Editing a nanobody against a DUF4157 protein

The target is a DUF4157 domain-containing protein from Sulfurifustis variabilis, possibly one domain of it: MRLLSAAEKEVFREATGRDAPGCVVQRWPWWWRDFRGLALGTVILVKDDSDRALVCHEAVHVAQFLADPVRFWFRYVAELARAGYVRNRYEREAAAVEAAARDIVTPPPGRS

The starting binder is a nanobody: QVQLQESGGGLVQAGGSLRLSCAASGSIEDIFLMGWYRQAPGKQRELVAHSDDDGKTVYADSVKGRFTISRDNAKNTVYLQMNSLKPEDTAVYYCNAFPYTEEYGYQPYWGQGTQVTVSS

Here is the predicted structure of the unmutated complex.
Amino acid sequence: MRLLSAAEKEVFREATGRDAPGCVVQRWPWWWRDFRGLALGTVILVKDDSDRALVCHEAVHVAQFLADPVRFWFRYVAELARAGYVRNRYEREAAAVEAAARDIVTPPPGRS
Amino acid sequence: QVQLQESGGGLVQAGGSLRLSCAASGSIEDIFLMGWYRQAPGKQRELVAHSDDDGKTVYADSVKGRFTISRDNAKNTVYLQMNSLKPEDTAVYYCNAFPYTEEYGYQPYWGQGTQVTVSS
Repeated sequence: MRLLSAAEKEVFREATGRDAPGCVVQRWPWWWRDFRGLALGTVILVKDDSDRALVCHEAVHVAQFLADPVRFWFRYVAELARAGYVRNRYEREAAAVEAAARDIVTPPPGRS
Repeated sequence: QVQLQESGGGLVQAGGSLRLSCAASGSIEDIFLMGWYRQAPGKQRELVAHSDDDGKTVYADSVKGRFTISRDNAKNTVYLQMNSLKPEDTAVYYCNAFPYTEEYGYQPYWGQGTQVTVSS
């Protein structure tokens, strides 16, 4: 179990324009189904904690939780019921940040 | 198949203004995020601003109060109004979008980039 690294915080800042939330990263490498990661409050569980874009994805969920910790769980479940996992606004935000972070971590040689 | 078309870059003196535009085209059901990243020589690409489909906006701290993002969902177009430009704003500005298509779901797309140069 560890804090976000300086490199992870920098990637989060570059991808989101905001400082990374205070959170703890725990690697969860085996027997987990197809899930790559999970955020539980301020704790990030990830299969591969060397994947900085994945860590950024879960850090978005920590930020979402910290913005409204009393109501976040209910809002997430309500959104899941309304729109399903793929179109859930919390997951869409995290996925978009992950995509940007992946591009930052592994920059293309030119464009597109 | 989604394409992003950027326009509006160029050369401007410090203190000046530019307005960038980016239009998304293709078989798009909706677009969650549209926004702008920039990359200066020797630096990593960084977020400038983005807007989601509910109108929530995020700005990098370095541009708050100077840049304004806006979005026309009917035209699938995002705009960046850049005021009080500084030489530090010199970069290639890339449009970024996170659209949903039936074929691929949500996937990120990038424009080709437009140069913004702010002279002192």

The site is mostly helical. The binder's CDR loops meet the target's R87, R89 and R92 and an alanine-rich patch at A95, A96 and A99, while its framework lies against target residues 13 to 16, A100 and D103. Numbering runs sequentially along each chain rather than following an antibody scheme. All structures and outcomes here are computed, not measured. Each candidate is made from the incumbent, the best design so far, and compared with it.

1. E29D shortens a CDR1 residue that forms a salt bridge with target R87, and F98N replaces a CDR3 ring resting on target A95 and A96. Following these edits, the complex is predicted to be less stable, and the incumbent stays. The candidate has no reliable pose. Lost reach or lost nonpolar contact could each be responsible.

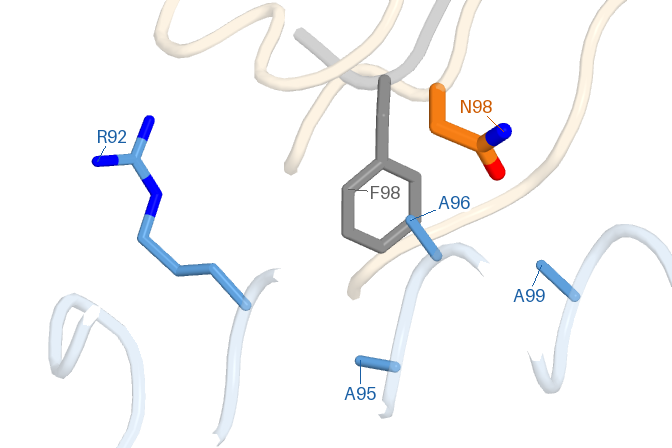
F98N near target R92, A95, A96 and A99, with the old side chain gray, the new one orange and target residues blue. These views use one predicted model apiece and draw its polar contacts as dashes; the discussion ignores those that don't recur across predictions.

2. F32E puts an acid in CDR1, where the ring lies against target R92, E93 and A96. The edit is expected to lower affinity sharply and is dropped. No clear binding arrangement emerges. Glutamate probably covers this surface poorly and may be repelled by target E93.

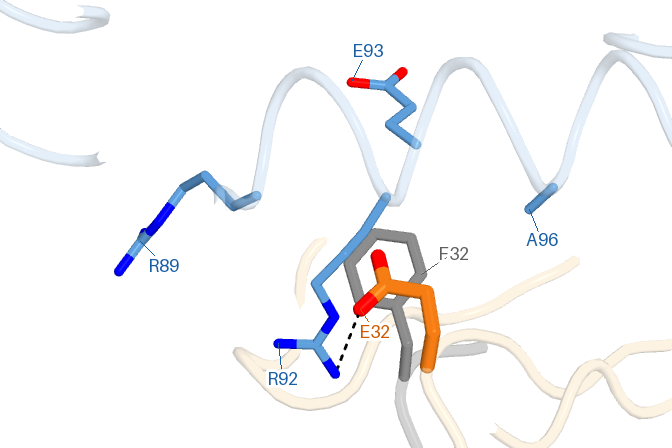
F32E beside target R89, R92, E93 and A96.

3. K56R changes a CDR2 lysine near the like-charged target R18, while F98L replaces the ring on target A95 and A96. The model says the pair greatly weakens the interface, so neither is kept. Its placement is uncertain. Arginine retains the positive charge and leucine offers less flat surface, but their effects cannot be separated.

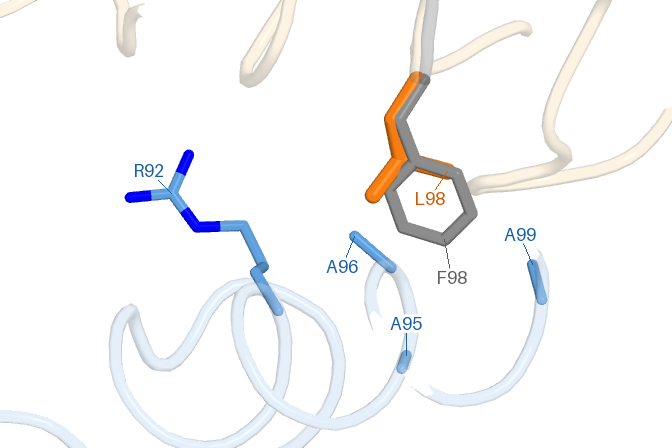
F98L, laid onto the earlier pose, with target R92, A95, A96 and A99.

4. Y106D removes a CDR3 tyrosine that touches target V86, R87 and R92 and hydrogen-bonds to R92. The edit is predicted to favor binding, and this candidate becomes the incumbent. D106 forms a salt bridge with target R92, and the wider interface shifts. Binder F32 gains contact with target R89, binder Q44 reaches target I104, and binder D61 makes a backbone hydrogen bond with target G17. The binder gives up the bridges from its E29 to R87 and its D53 to R92, along with the contact of its L33 with A96. The new charge pair plausibly outweighs these losses, though the rearrangement may contribute.

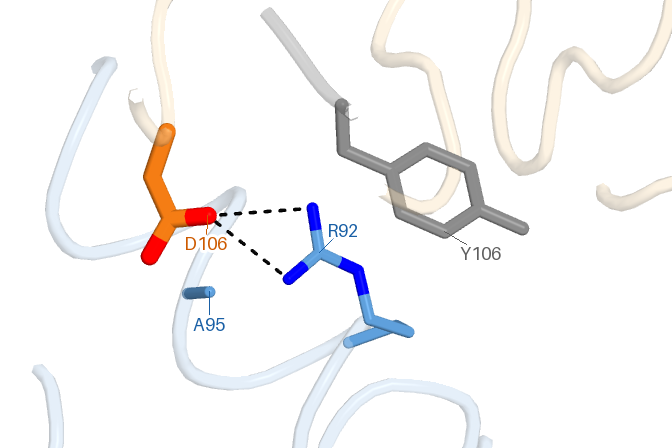
Y106D with target R92 and A95, the old binder laid onto the new pose.

5. F32I swaps the CDR1 ring, now against target R89, R92 and E93, for a branched side chain. The modelled complex is much less stable, and F32 stays. With no trustworthy pose the reason is an inference, but nonpolar character alone seems insufficient here.

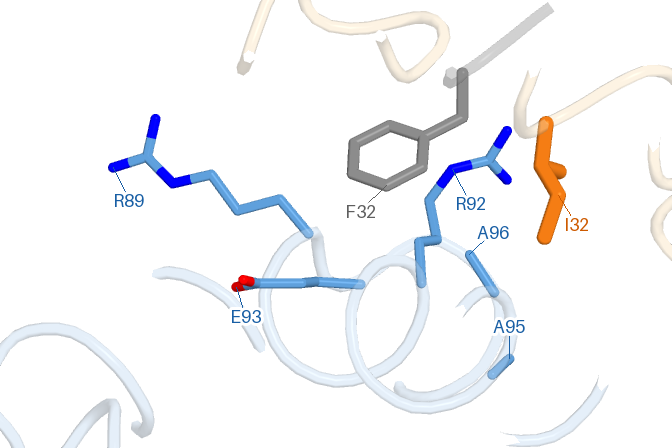
F32I among target R89, R92, E93, A95 and A96.

6. D106Y restores tyrosine where aspartate pairs with target R92, and P108Y enlarges a CDR3 proline touching target A99. Together they are expected to lower affinity greatly and are discarded. The model cannot place this candidate with confidence. The charge pair is gone, and the added bulk may also crowd the target helix.

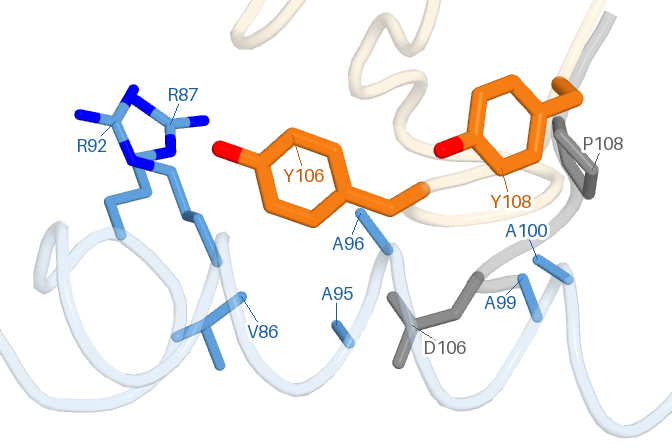
P108Y and D106Y with target V86, R87, R92, A96 and A99.

7. D106F exchanges the acid paired with target R92 for a nonpolar ring. The model says this severely weakens the interface, so the incumbent holds. No dependable pose results, but phenylalanine cannot form a salt bridge, which suggests that the charge matters.

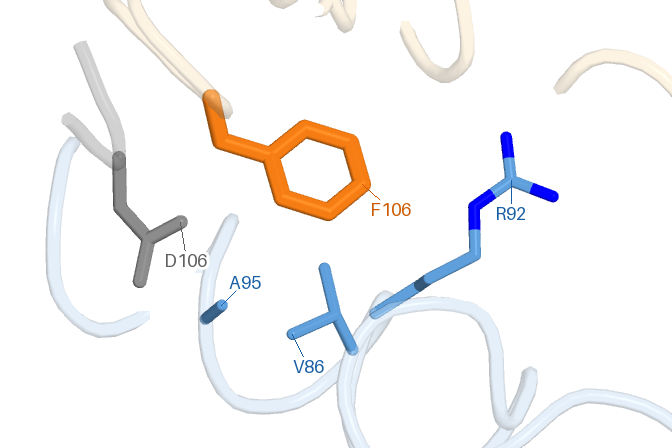
D106F near target V86, R92 and A95.

8. F32S puts a small polar residue in place of the ring against target R89, R92 and E93. The edit is predicted to strongly disfavor binding and is rejected. The docking is unresolved. Serine is probably too small to cover the long stems of these target side chains.

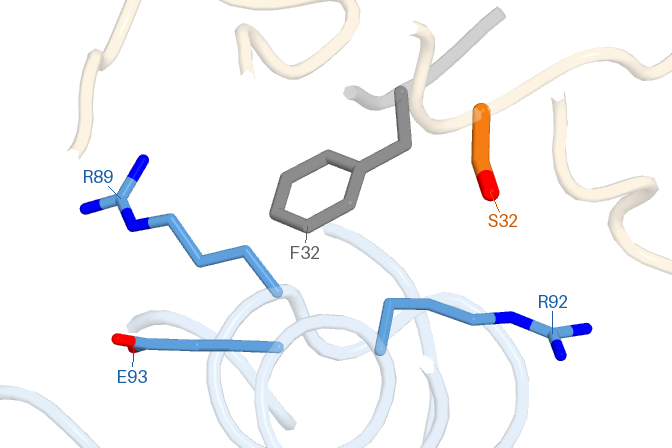
F32S facing target R89, R92 and E93.

9. P99Q replaces a CDR3 proline whose backbone hydrogen-bonds to target R92. The complex is predicted to be far less stable, and proline remains. No convincing pose is found. Glutamine has the same backbone carbonyl, so proline's contribution may be to hold the loop in shape.

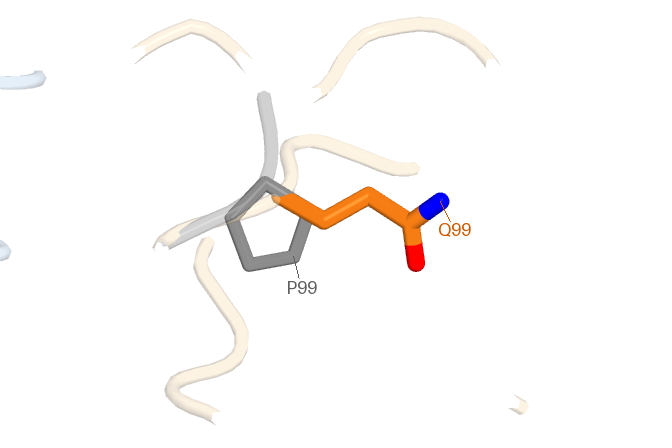
P99Q laid onto the earlier pose, with no target residue close enough to be drawn.

10. D106Y removes the acid bridging to target R92, and P108H replaces the proline on target A99. The combination is expected to lower affinity substantially and is not kept. Y106 rests on target V86 and R92, while H108 hydrogen-bonds to the backbone of target A96 and touches A99 and A100. Binder E29 and D53 regain their original salt bridges, but binder F32, D61 and F98 lose contacts with target R89, G17 and R92, respectively. This partial return to the starting arrangement may explain the result, though neither edit is isolated.

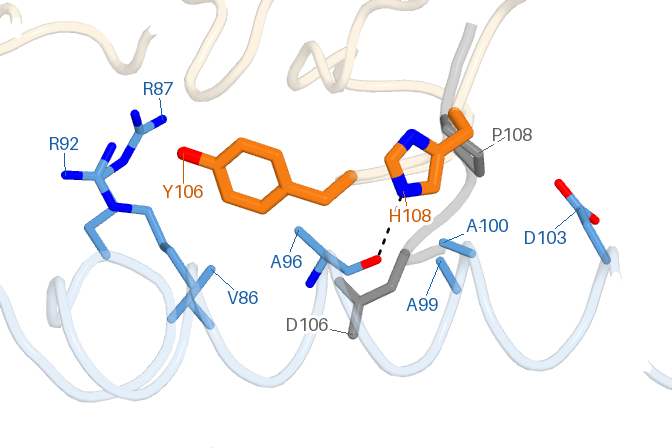
P108H and D106Y with target V86, R92, A96, A99 and A100.

11. D53N neutralizes a CDR2 acid now paired with target R89, and D106W replaces the acid paired with target R92. The model says the interface weakens drastically, and both edits are dropped. The pose is uncertain. Losing negative charge opposite these arginines is a likely cause, although tryptophan's bulk could also matter.

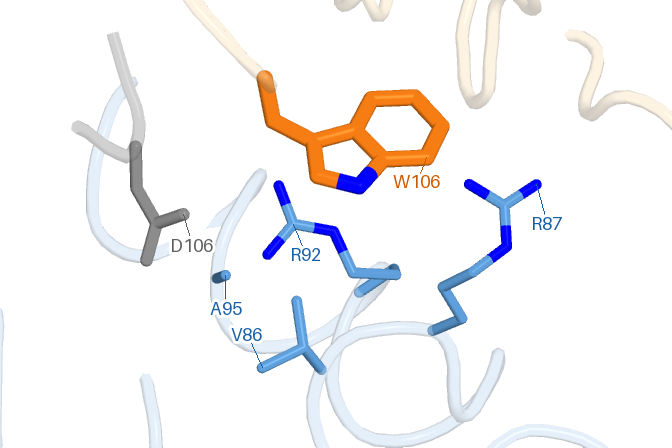
D106W, laid onto the earlier pose, near target V86, R87, R92 and A95.

12. Y100P removes a CDR3 tyrosine that lies against target R87 and R92 and hydrogen-bonds to R89. The edit is predicted to disfavor binding heavily, so Y100 stays. No firm pose emerges. Proline lacks both the aromatic face and the hydroxyl, and it may distort the loop.

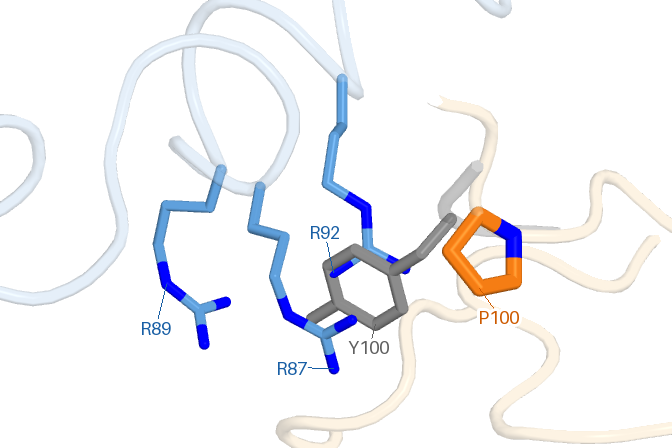
Y100P among target R87, R89 and R92.

13. D30E lengthens a CDR1 acid that bridges to target R87, and P108H replaces the proline on target A99. Following these edits, the modelled complex is more stable, and this candidate becomes the incumbent. E30 keeps the salt bridge. H108 hydrogen-bonds to the backbone of target A96 and lies across A96, A99 and A100, whose small side chains probably leave room for its ring. Histidine makes the more visible change, but the credit belongs to the pair.

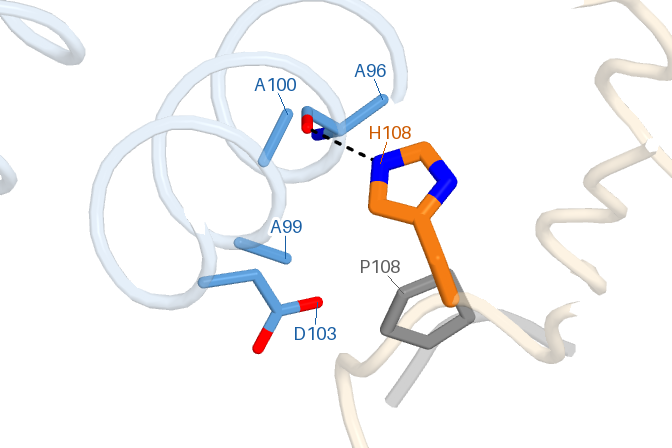
P108H against target A96, A99, A100 and D103.

14. D106Y, this time alone, replaces the aspartate paired with target R92. It is expected to lower affinity sharply and is rejected. Y106 contacts target V86 and R92 without a salt bridge, and binder D54 loses touch with target R89. Ring contact appears a poor substitute for charge, which suggests that D106Y could account for the loss in candidate 10.

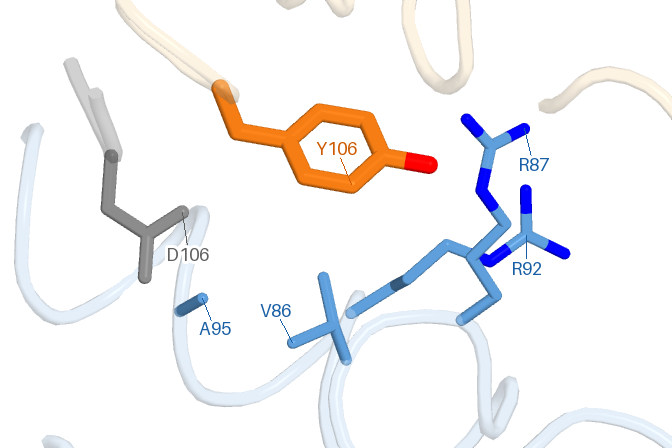
D106Y beside target V86, R87, R92 and A95.

15. E102D shortens a CDR3 glutamate that touches target V86. The model says the interface is about as strong as before, and the incumbent stays. D102 makes no consistent contact with the target, so the contact with V86 probably contributes little.

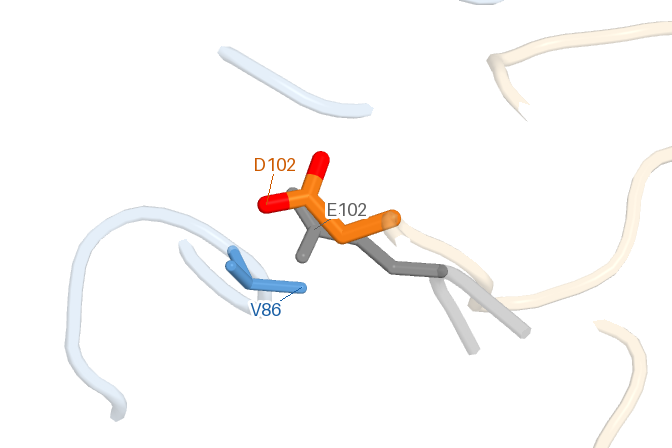
E102D near target V86.

16. F98G strips away the ring lying on target R92, A95 and A96. The edit is predicted to strongly disfavor binding and is discarded. The candidate cannot be placed reliably. Glycine presumably leaves the alanine patch uncovered and loosens CDR3, consistent with the losses seen when asparagine or leucine accompanies another edit.

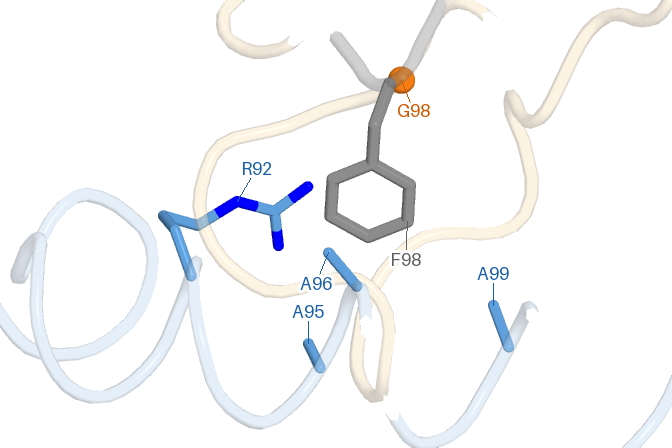
F98G, laid onto the earlier pose, with target R92, A95, A96 and A99.

17. F32D puts a short acid where the ring meets target R89, R92 and E93. The complex is predicted to be less stable, and the incumbent holds. D32 touches target R92 and forms a salt bridge with it, but binder D54 loses target R89 and binder K56 loses its bridge to target E93. As with the other replacements here, the ring's broad coverage seems hard to make up.

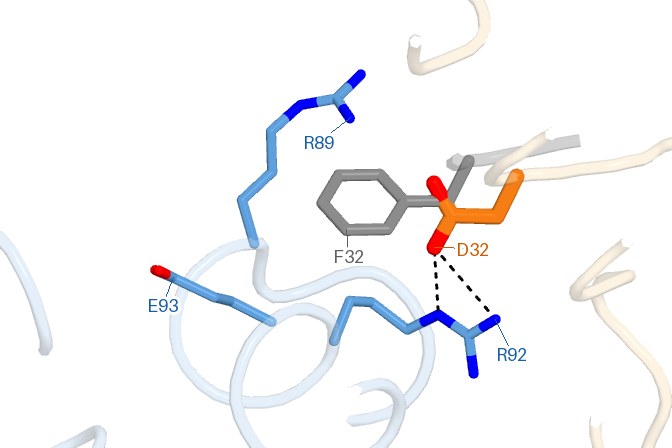
F32D with target R89, R92 and E93.

The best design overall is candidate 13, which carries D30E, Y106D and P108H. It is predicted to bind far better than the start, with moderate confidence in the modelled interface.

Its sequence is: QVQLQESGGGLVQAGGSLRLSCAASGSIEEIFLMGWYRQAPGKQRELVAHSDDDGKTVYADSVKGRFTISRDNAKNTVYLQMNSLKPEDTAVYYCNAFPYTEEYGDQHYWGQGTQVTVSS

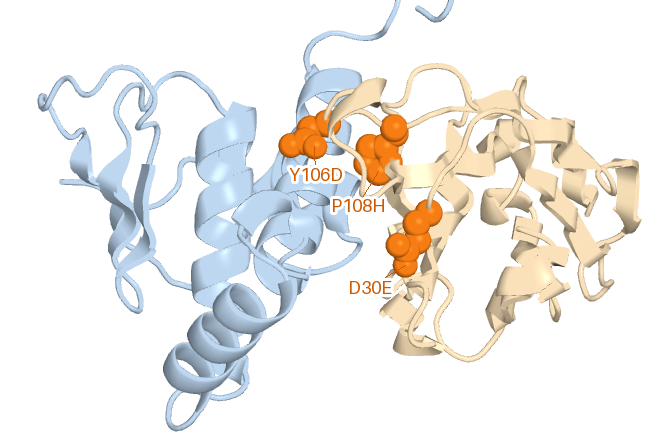
The final complex, with the target pale blue, the binder pale orange and the side chains that differ from the start as orange spheres.

The predictions favor a binder that meets this target's arginines with both acids and rings. The clearest preference is for aspartate over an aromatic residue at binder position 106, opposite target R92. In the final model, binder E30 also pairs with target R87, binder D52 and D53 with R89, and binder K56 with E93. The favored rings are binder F32 over target R89, R92 and E93, Y100 among the arginines, and F98 on A95 and A96, with binder P99 probably shaping CDR3. Histidine at binder position 108 appears to suit the alanine patch, though it improves the prediction only in a candidate that also has E30. Framework residues Y37, L47 and W110 add hydrogen bonds to target A15, E14 and D103 but are untested, while binder position 102 tolerates a shorter acid.

The predictions argue against removing the charge at binder position 106, replacing P99, or giving up the rings at 32, 98 and 100. At position 32, even a new salt bridge does not repay the loss of the ring.